# A minibinder for a Streptomyces Asp23/Gls24 protein

The binder covers a strand edge and a neighbouring helix on a Streptomyces envelope stress response protein of the Asp23/Gls24 family. The strand offers backbone hydrogen bonds, while the helix and nearby loops mix nonpolar and charged side chains.

Target: MNTRPGSPDDGASPPAPAVGLPPPAERGATVIPDRVVARIAARAARTAQSRRAALPPDRDGPTAPHASAAVRTGSVRLHLTMDLPYPTDIPQVCERIQRDVAERVAQLTGLRVGEVLLTVRRLVTAADASRGRVR

Starting binder, 91 residues: MLRRVVEMSQEIPKRDFEDVLLQLLRLAERAARRSGGRAPMSISVRAAGRSRRVRARPGERISPRDLSELLEVAADGDYPGLPFRLTARSR

A model of the two together, with the target as the first chain:
Amino acid sequence: MNTRPGSPDDGASPPAPAVGLPPPAERGATVIPDRVVARIAARAARTAQSRRAALPPDRDGPTAPHASAAVRTGSVRLHLTMDLPYPTDIPQVCERIQRDVAERVAQLTGLRVGEVLLTVRRLVTAADASRGRVR
Amino acid sequence: MLRRVVEMSQEIPKRDFEDVLLQLLRLAERAARRSGGRAPMSISVRAAGRSRRVRARPGERISPRDLSELLEVAADGDYPGLPFRLTARSR
Repeated sequence: MNTRPGSPDDGASPPAPAVGLPPPAERGATVIPDRVVARIAARAARTAQSRRAALPPDRDGPTAPHASAAVRTGSVRLHLTMDLPYPTDIPQVCERIQRDVAERVAQLTGLRVGEVLLTVRRLVTAADASRGRVR
Repeated sequence: MLRRVVEMSQEIPKRDFEDVLLQLLRLAERAARRSGGRAPMSISVRAAGRSRRVRARPGERISPRDLSELLEVAADGDYPGLPFRLTARSR
């Protein structure tokens, strides 16, 4: 079992190894690394986007959501960045995405999600998607 | 207790600005209602070298006058985009 509790200043100097959630024996004094939670949040955000706000195909590069996490004692704050299609019901879609991600992160990490900040980077119209494809 | 904050900063065509602004206003109002009207709201608009921010105190709505001022920023000429910052919090 891993015997190292997380330090109070858990900056992301070295990247964590590609390992799943820490074993239960580390729960007492340890912290799940920010990068691990961020990867979980990013996957949840991709799933939520495709369910709630699917973008048209776009060959101009990655439009995948990005996520970062700030883990505290027993809780986490999440920051998501993504594009949304337009027109759409922006209030409803944002609410659904934020809820989906918070639920999934809590489910997989056991952390209480205290905040989901969602930054909408770009509104993507059908004209924008067609322009990228046609060229 | 889950806090939800939405921010948007993007160039928005003039024809879409009013719709996007009104949708962000609805987003803020829905978030405030979830918090029992306790979350403050703010919306800011920048275009054509002008900027405007309006705020609503907890339990208040953005007034028609404040909304008109936001829309007036958008009515001036062509502009490349409008950065929006919308904050709503629940406890």

All structures here are computed, and each change in binding is a prediction from the modelled interface, not a measurement. Every design is compared with the template, the best design up to that point.

## D19E + Q23N

In the binder's first helix, D19 hydrogen-bonds to target Y86, while Q23 bonds to the backbone of T88 and I90 and lies against I90 and P91. The design ranks far lower, with no reliable placement on the target. Both substitutions keep their functional group but alter its reach, which may put hydrogen bonds out of register.

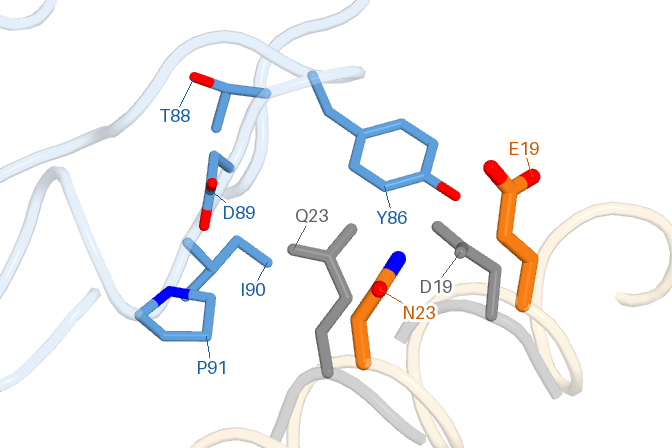
Q23N and D19E laid onto the template's pose near target Y86, T88 and I90, with old side chains gray, new ones orange and target residues blue. Throughout, dashed lines are the polar contacts of just the one model drawn; the text counts only contacts that most of the models share.

## Q23I + L24M

Binder Q23 bonds to the target's loop backbone, and its neighbour L24 only grazes I90. This pair ranks far lower and leaves the binding position uncertain. Isoleucine has no side-chain hydrogen bonds to offer, a plausible cause, though L24M may contribute.

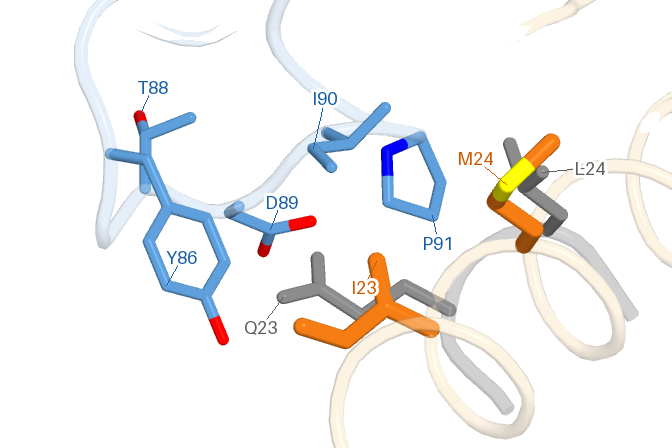
Q23I and L24M laid onto the template's pose near target T88, I90 and P91.

## R4A + R30Q

R4, on the binder's first strand, rests against target Q98; helical R30 touches P91 and forms a salt bridge with E95. The design ranks higher and becomes the template. A4 only brushes Q98 and V116, while Q30 keeps the P91 contact and bonds to its backbone. That bond may compensate for the salt bridge and some lost strand hydrogen bonds, but neither substitution is isolated.

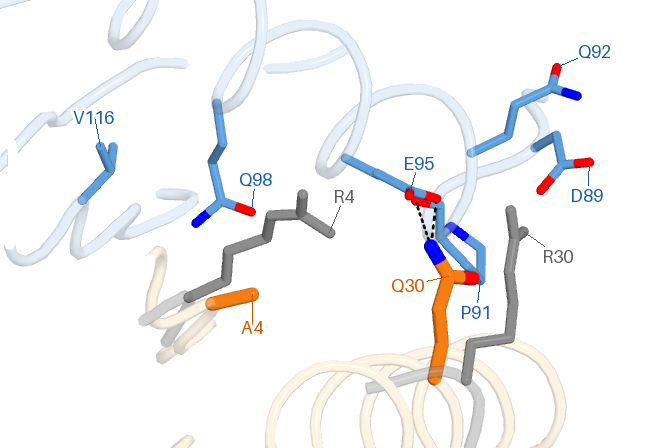
R30Q and R4A with target P91, E95, Q98 and V116.

## M8L + Q23E

Binder M8 ends the strand against target V120 and L123, and Q23 bonds to the T88 and I90 backbone. The result ranks far lower, without a dependable pose. Glutamate matches glutamine's length but lacks its hydrogen-bond donor and brings negative charge near target D89; branched leucine may also fit poorly.

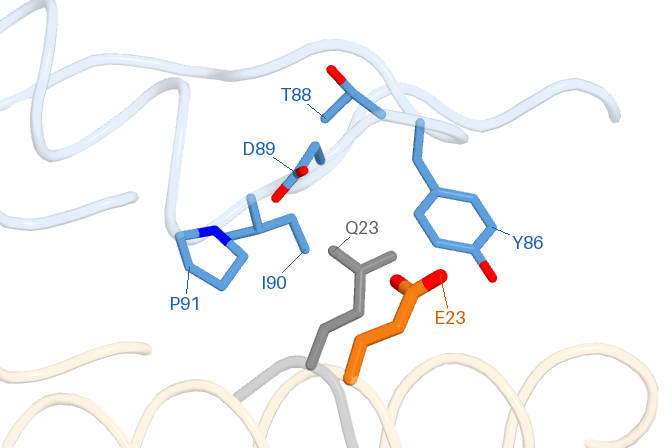
Q23E laid onto the template's pose beside target T88, D89 and I90.

## R3K + S9D + Q23L

Binder R3 forms a salt bridge with target E115, loop residue S9 has no steady partner, and Q23 holds the loop backbone. Together the substitutions rank far lower, and the model cannot settle on a complex. Like the other replacements for Q23, leucine cannot offer an amide at the same reach, a possible common cause.

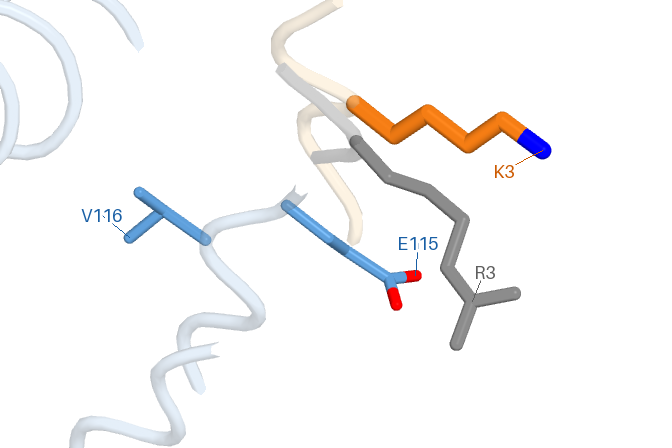
R3K beside target E115 and V116.

## L2S + D19W

In this template, binder L2 touches target R99 and V116, and D19 bonds to Y86. The design ranks far lower, with no trustworthy docking. Serine gives up nonpolar surface and tryptophan replaces a small hydrogen-bond acceptor with a bulky ring; either could be responsible.

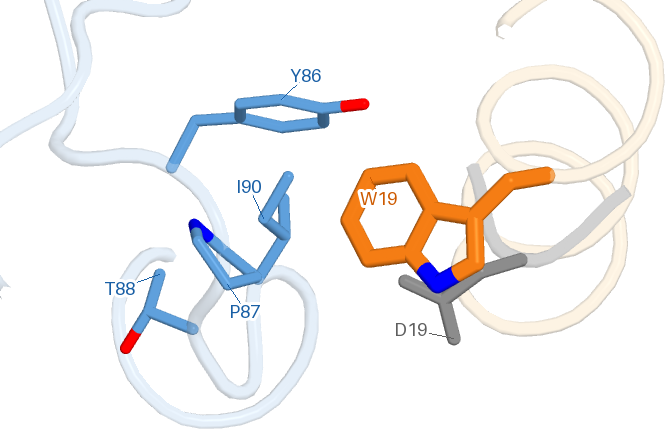
D19W near target Y86, P87, T88 and I90.

## S68R + G81L

Neither S68, in the binder's second helix, nor G81, in a loop, touches the target steadily. The pair ranks higher and is carried forward. The new residues also lack steady partners, so the contacts do not explain the gain.

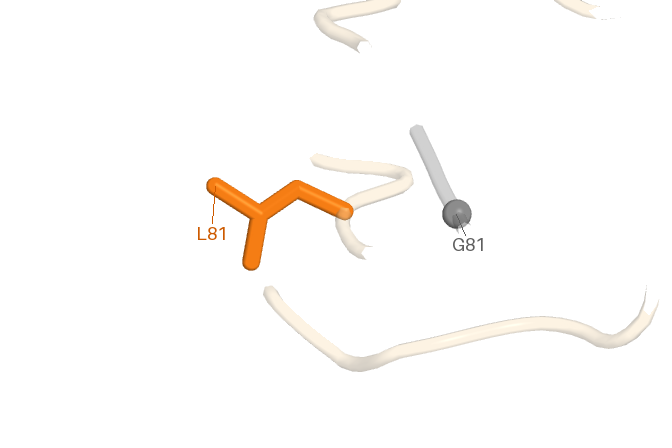
G81L, with no target residue close enough to draw.

## A4Y + Q10P + Y79R

Binder A4 skims target Q98, L117 and L118. Loop residue Q10 touches R122 and L123 and bonds to the L123 backbone, while Y79 has no steady contact. This design ranks far higher and takes over as the template.

The pose shifts: Y4 lies against Q98, P10 against L123, and L2 gains contact with V113, G114 and E115. Binder R79 sits near target R131, a like-charge pairing that offers no obvious benefit. Tyrosine may supply a broader contact and proline may stiffen the loop, but their shares are unknown.

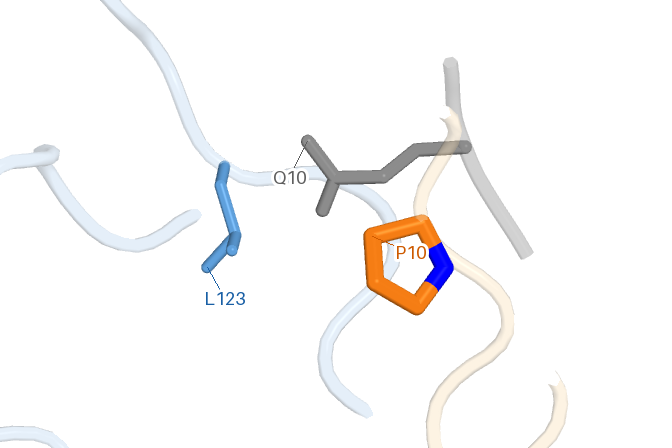
Q10P beside target L123, with the old binder laid onto the new pose.

## R3N + E7I

Both positions pair with the target's backbone, R3 at G114 and V116, and E7 at L118 and V120. R3 also bridges to E115, while E7 touches L117 and bonds to T119. The design ranks far lower. N3 merely grazes Q98 and V116, I7 grazes V120, and binder V5 loses its bond to V116. The strand appears to peel away, perhaps because side chains help hold its register.

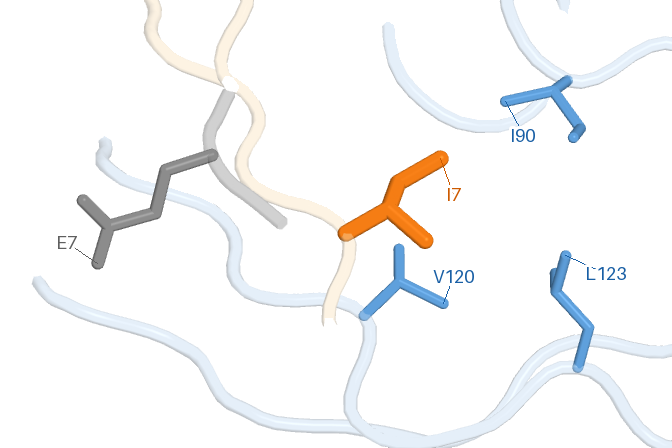
E7I near target I90, V120 and L123, with the old binder laid onto the new pose.

## E7R + L27A

Binder E7 lies across target L117 and T119, and helical L27 rests on P91. This variant ranks lower. R7 preserves the backbone pairing and the T119 hydrogen bond, and A27 still reaches P91, but binder R26 loses its contact there. Thinner coverage of the proline may explain the decline, as may the charge reversal.

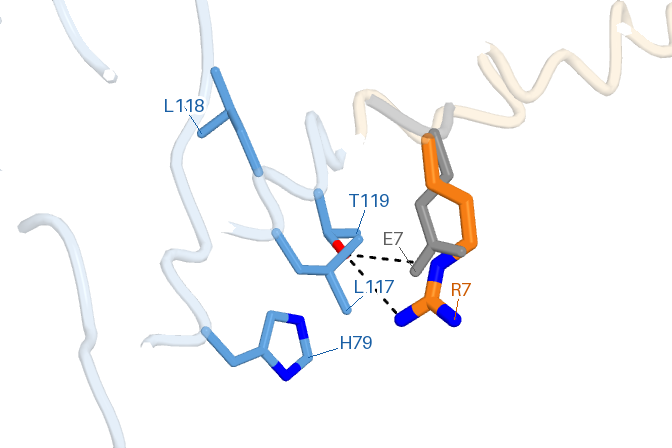
E7R with target H79, L117, L118 and T119.

## Y4E + E7A + V20K

Binder Y4 meets target Q98, E7 bonds to T119, and helical V20 sits against Y86 and L123. The combination ranks far lower and yields no credible pose. It removes a ring and a hydrogen-bonding side chain and puts charge into a nonpolar contact, any of which could hurt.

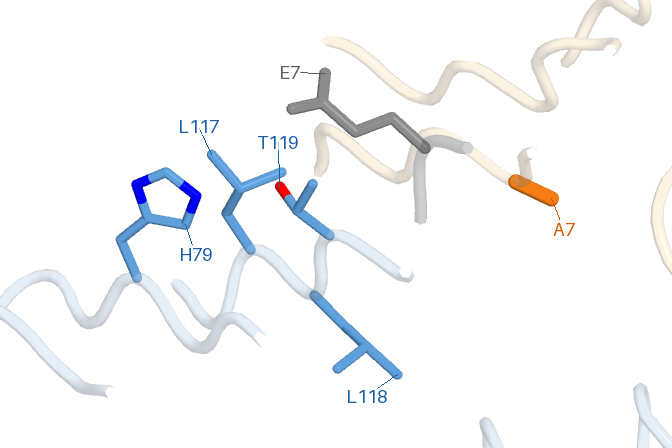
E7A laid onto the template's pose near target H79, L117 and T119.

## Y4F + P10Q

Binder Y4 leans on target Q98, and P10 on L123. Here the design ranks far lower. F4 keeps the Q98 contact and Q10 touches R122 instead of L123, while L2 and R3 lose their hold on G114. Removing the hydroxyl or freeing the loop may loosen the start of the strand.

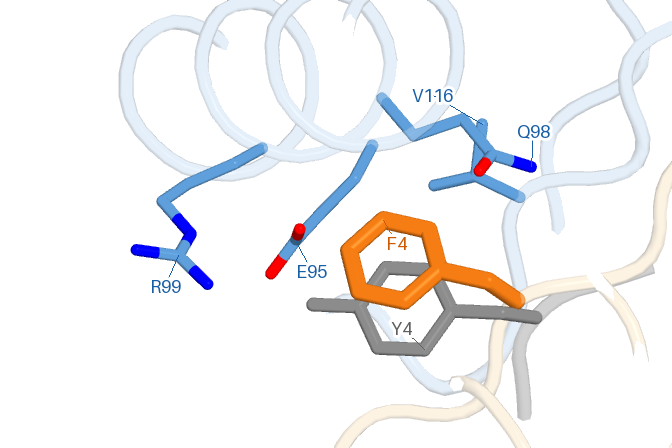
Y4F with target E95, Q98, R99 and V116.

## Y4F + E7D

Binder Y4 contacts target Q98, while E7 pairs with the strand edge and bonds to T119. The variant ranks far lower, its placement unresolved. Aspartate is shorter and less suited to strands than glutamate, though Y4F could equally be the cause.

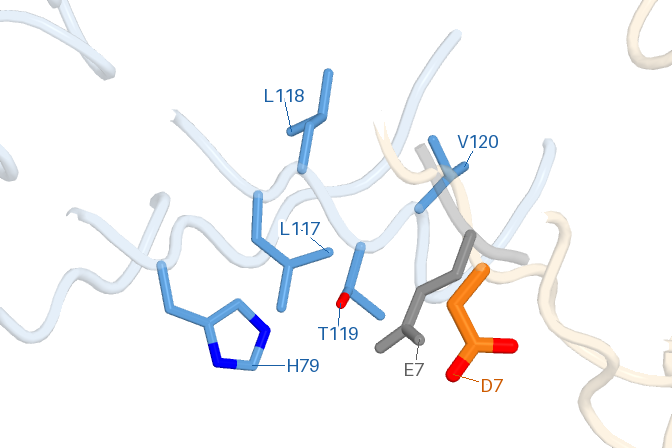
E7D near target H79, L117, T119 and V120.

## Y4F + D16S

Binder Y4 touches target Q98, and D16, early in the first helix, touches Y86. The design ranks far lower, again without a convincing complex. The repeated decline with Y4F suggests that the hydroxyl matters, although no hydrogen bond to the target explains this and the substitution never appears alone.

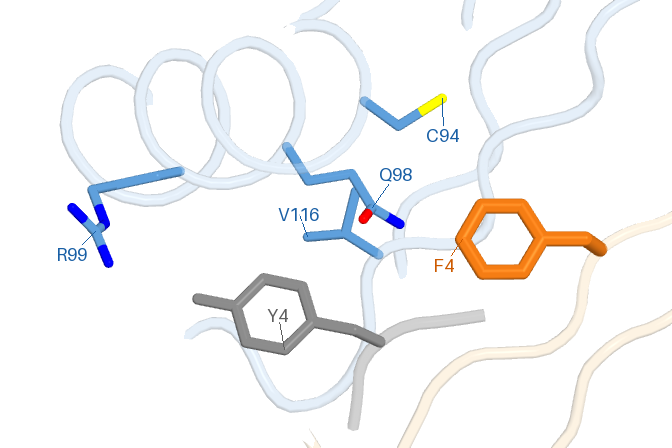
Y4F laid onto the template's pose near target C94, Q98, R99 and V116.

## M8W + P10M + D16L

Binder M8, P10 and D16 touch target V120, L123 and Y86, respectively. The trio ranks far lower. Yet W8 adds contact with I90, M10 spreads along V120 to L123, and L16 retains Y86. These contacts do not account for the decline, though losing proline's rigidity might contribute.

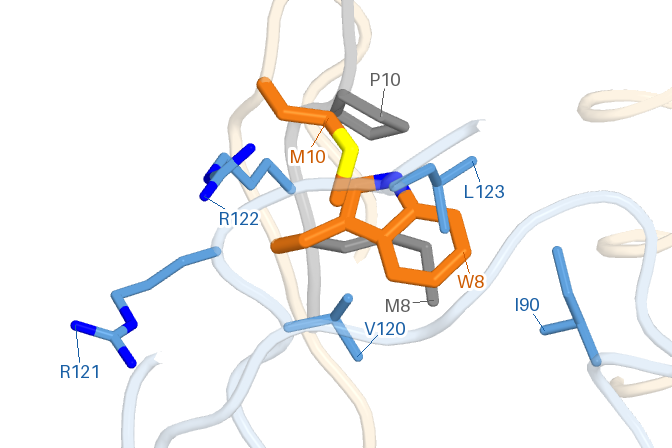
P10M and M8W with target I90 and V120 to L123.

## L2P + R3K

Binder L2 covers target V113, G114 and E115, and R3 forms the E115 salt bridge. This design ranks far lower. P2 touches only V113, while K3 keeps the backbone pairing but loses the salt bridge. Reduced coverage and the missing ion pair probably loosen this end of the strand.

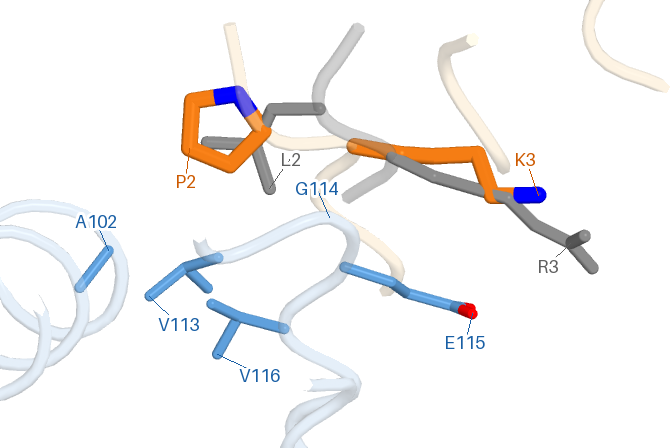
R3K and L2P with target A102 and V113 to V116.

## What the predictions favor

The best design is the template from A4Y + Q10P + Y79R, which ranks far higher than the start and has a confidently predicted interface. Relative to the start, it carries R4Y + Q10P + R30Q + S68R + Y79R + G81L.

Final binder: MLRYVVEMSPEIPKRDFEDVLLQLLRLAEQAARRSGGRAPMSISVRAAGRSRRVRARPGERISPRDLRELLEVAADGDRPLLPFRLTARSR

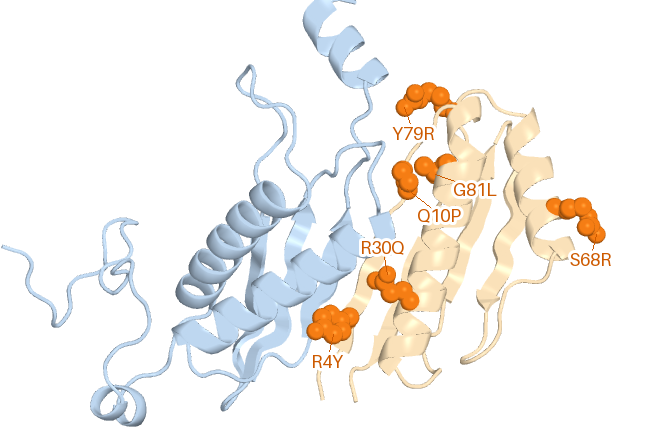
The final complex, with the target pale blue, the binder pale orange and side chains that differ from the start as orange spheres.

The predictions favor a binder strand whose positions 3, 5 and 7 pair with the target backbone from G114 to V120. Around that pairing, they favor leucine at 2 over V113 to E115, arginine at 3 for E115, tyrosine at 4 against Q98, glutamate at 7 for T119, methionine at 8 against V120 and proline at 10 against L123.

On the binder's helix, the favored arrangement has D16, D19 and nonpolar V20 around target Y86, and Q23 bonding to the T88 and I90 backbone. L27 and Q30 cover target P91, flanked by salt bridges from R26 to D89 and from R34 to E95.

Because the substitutions come in groups, these preferences are inferences. The clearest things to avoid are replacing Q23, R3 or Y4, even with close relatives, and shortening E7. Adding nonpolar bulk for extra contact does not by itself ensure better predicted binding.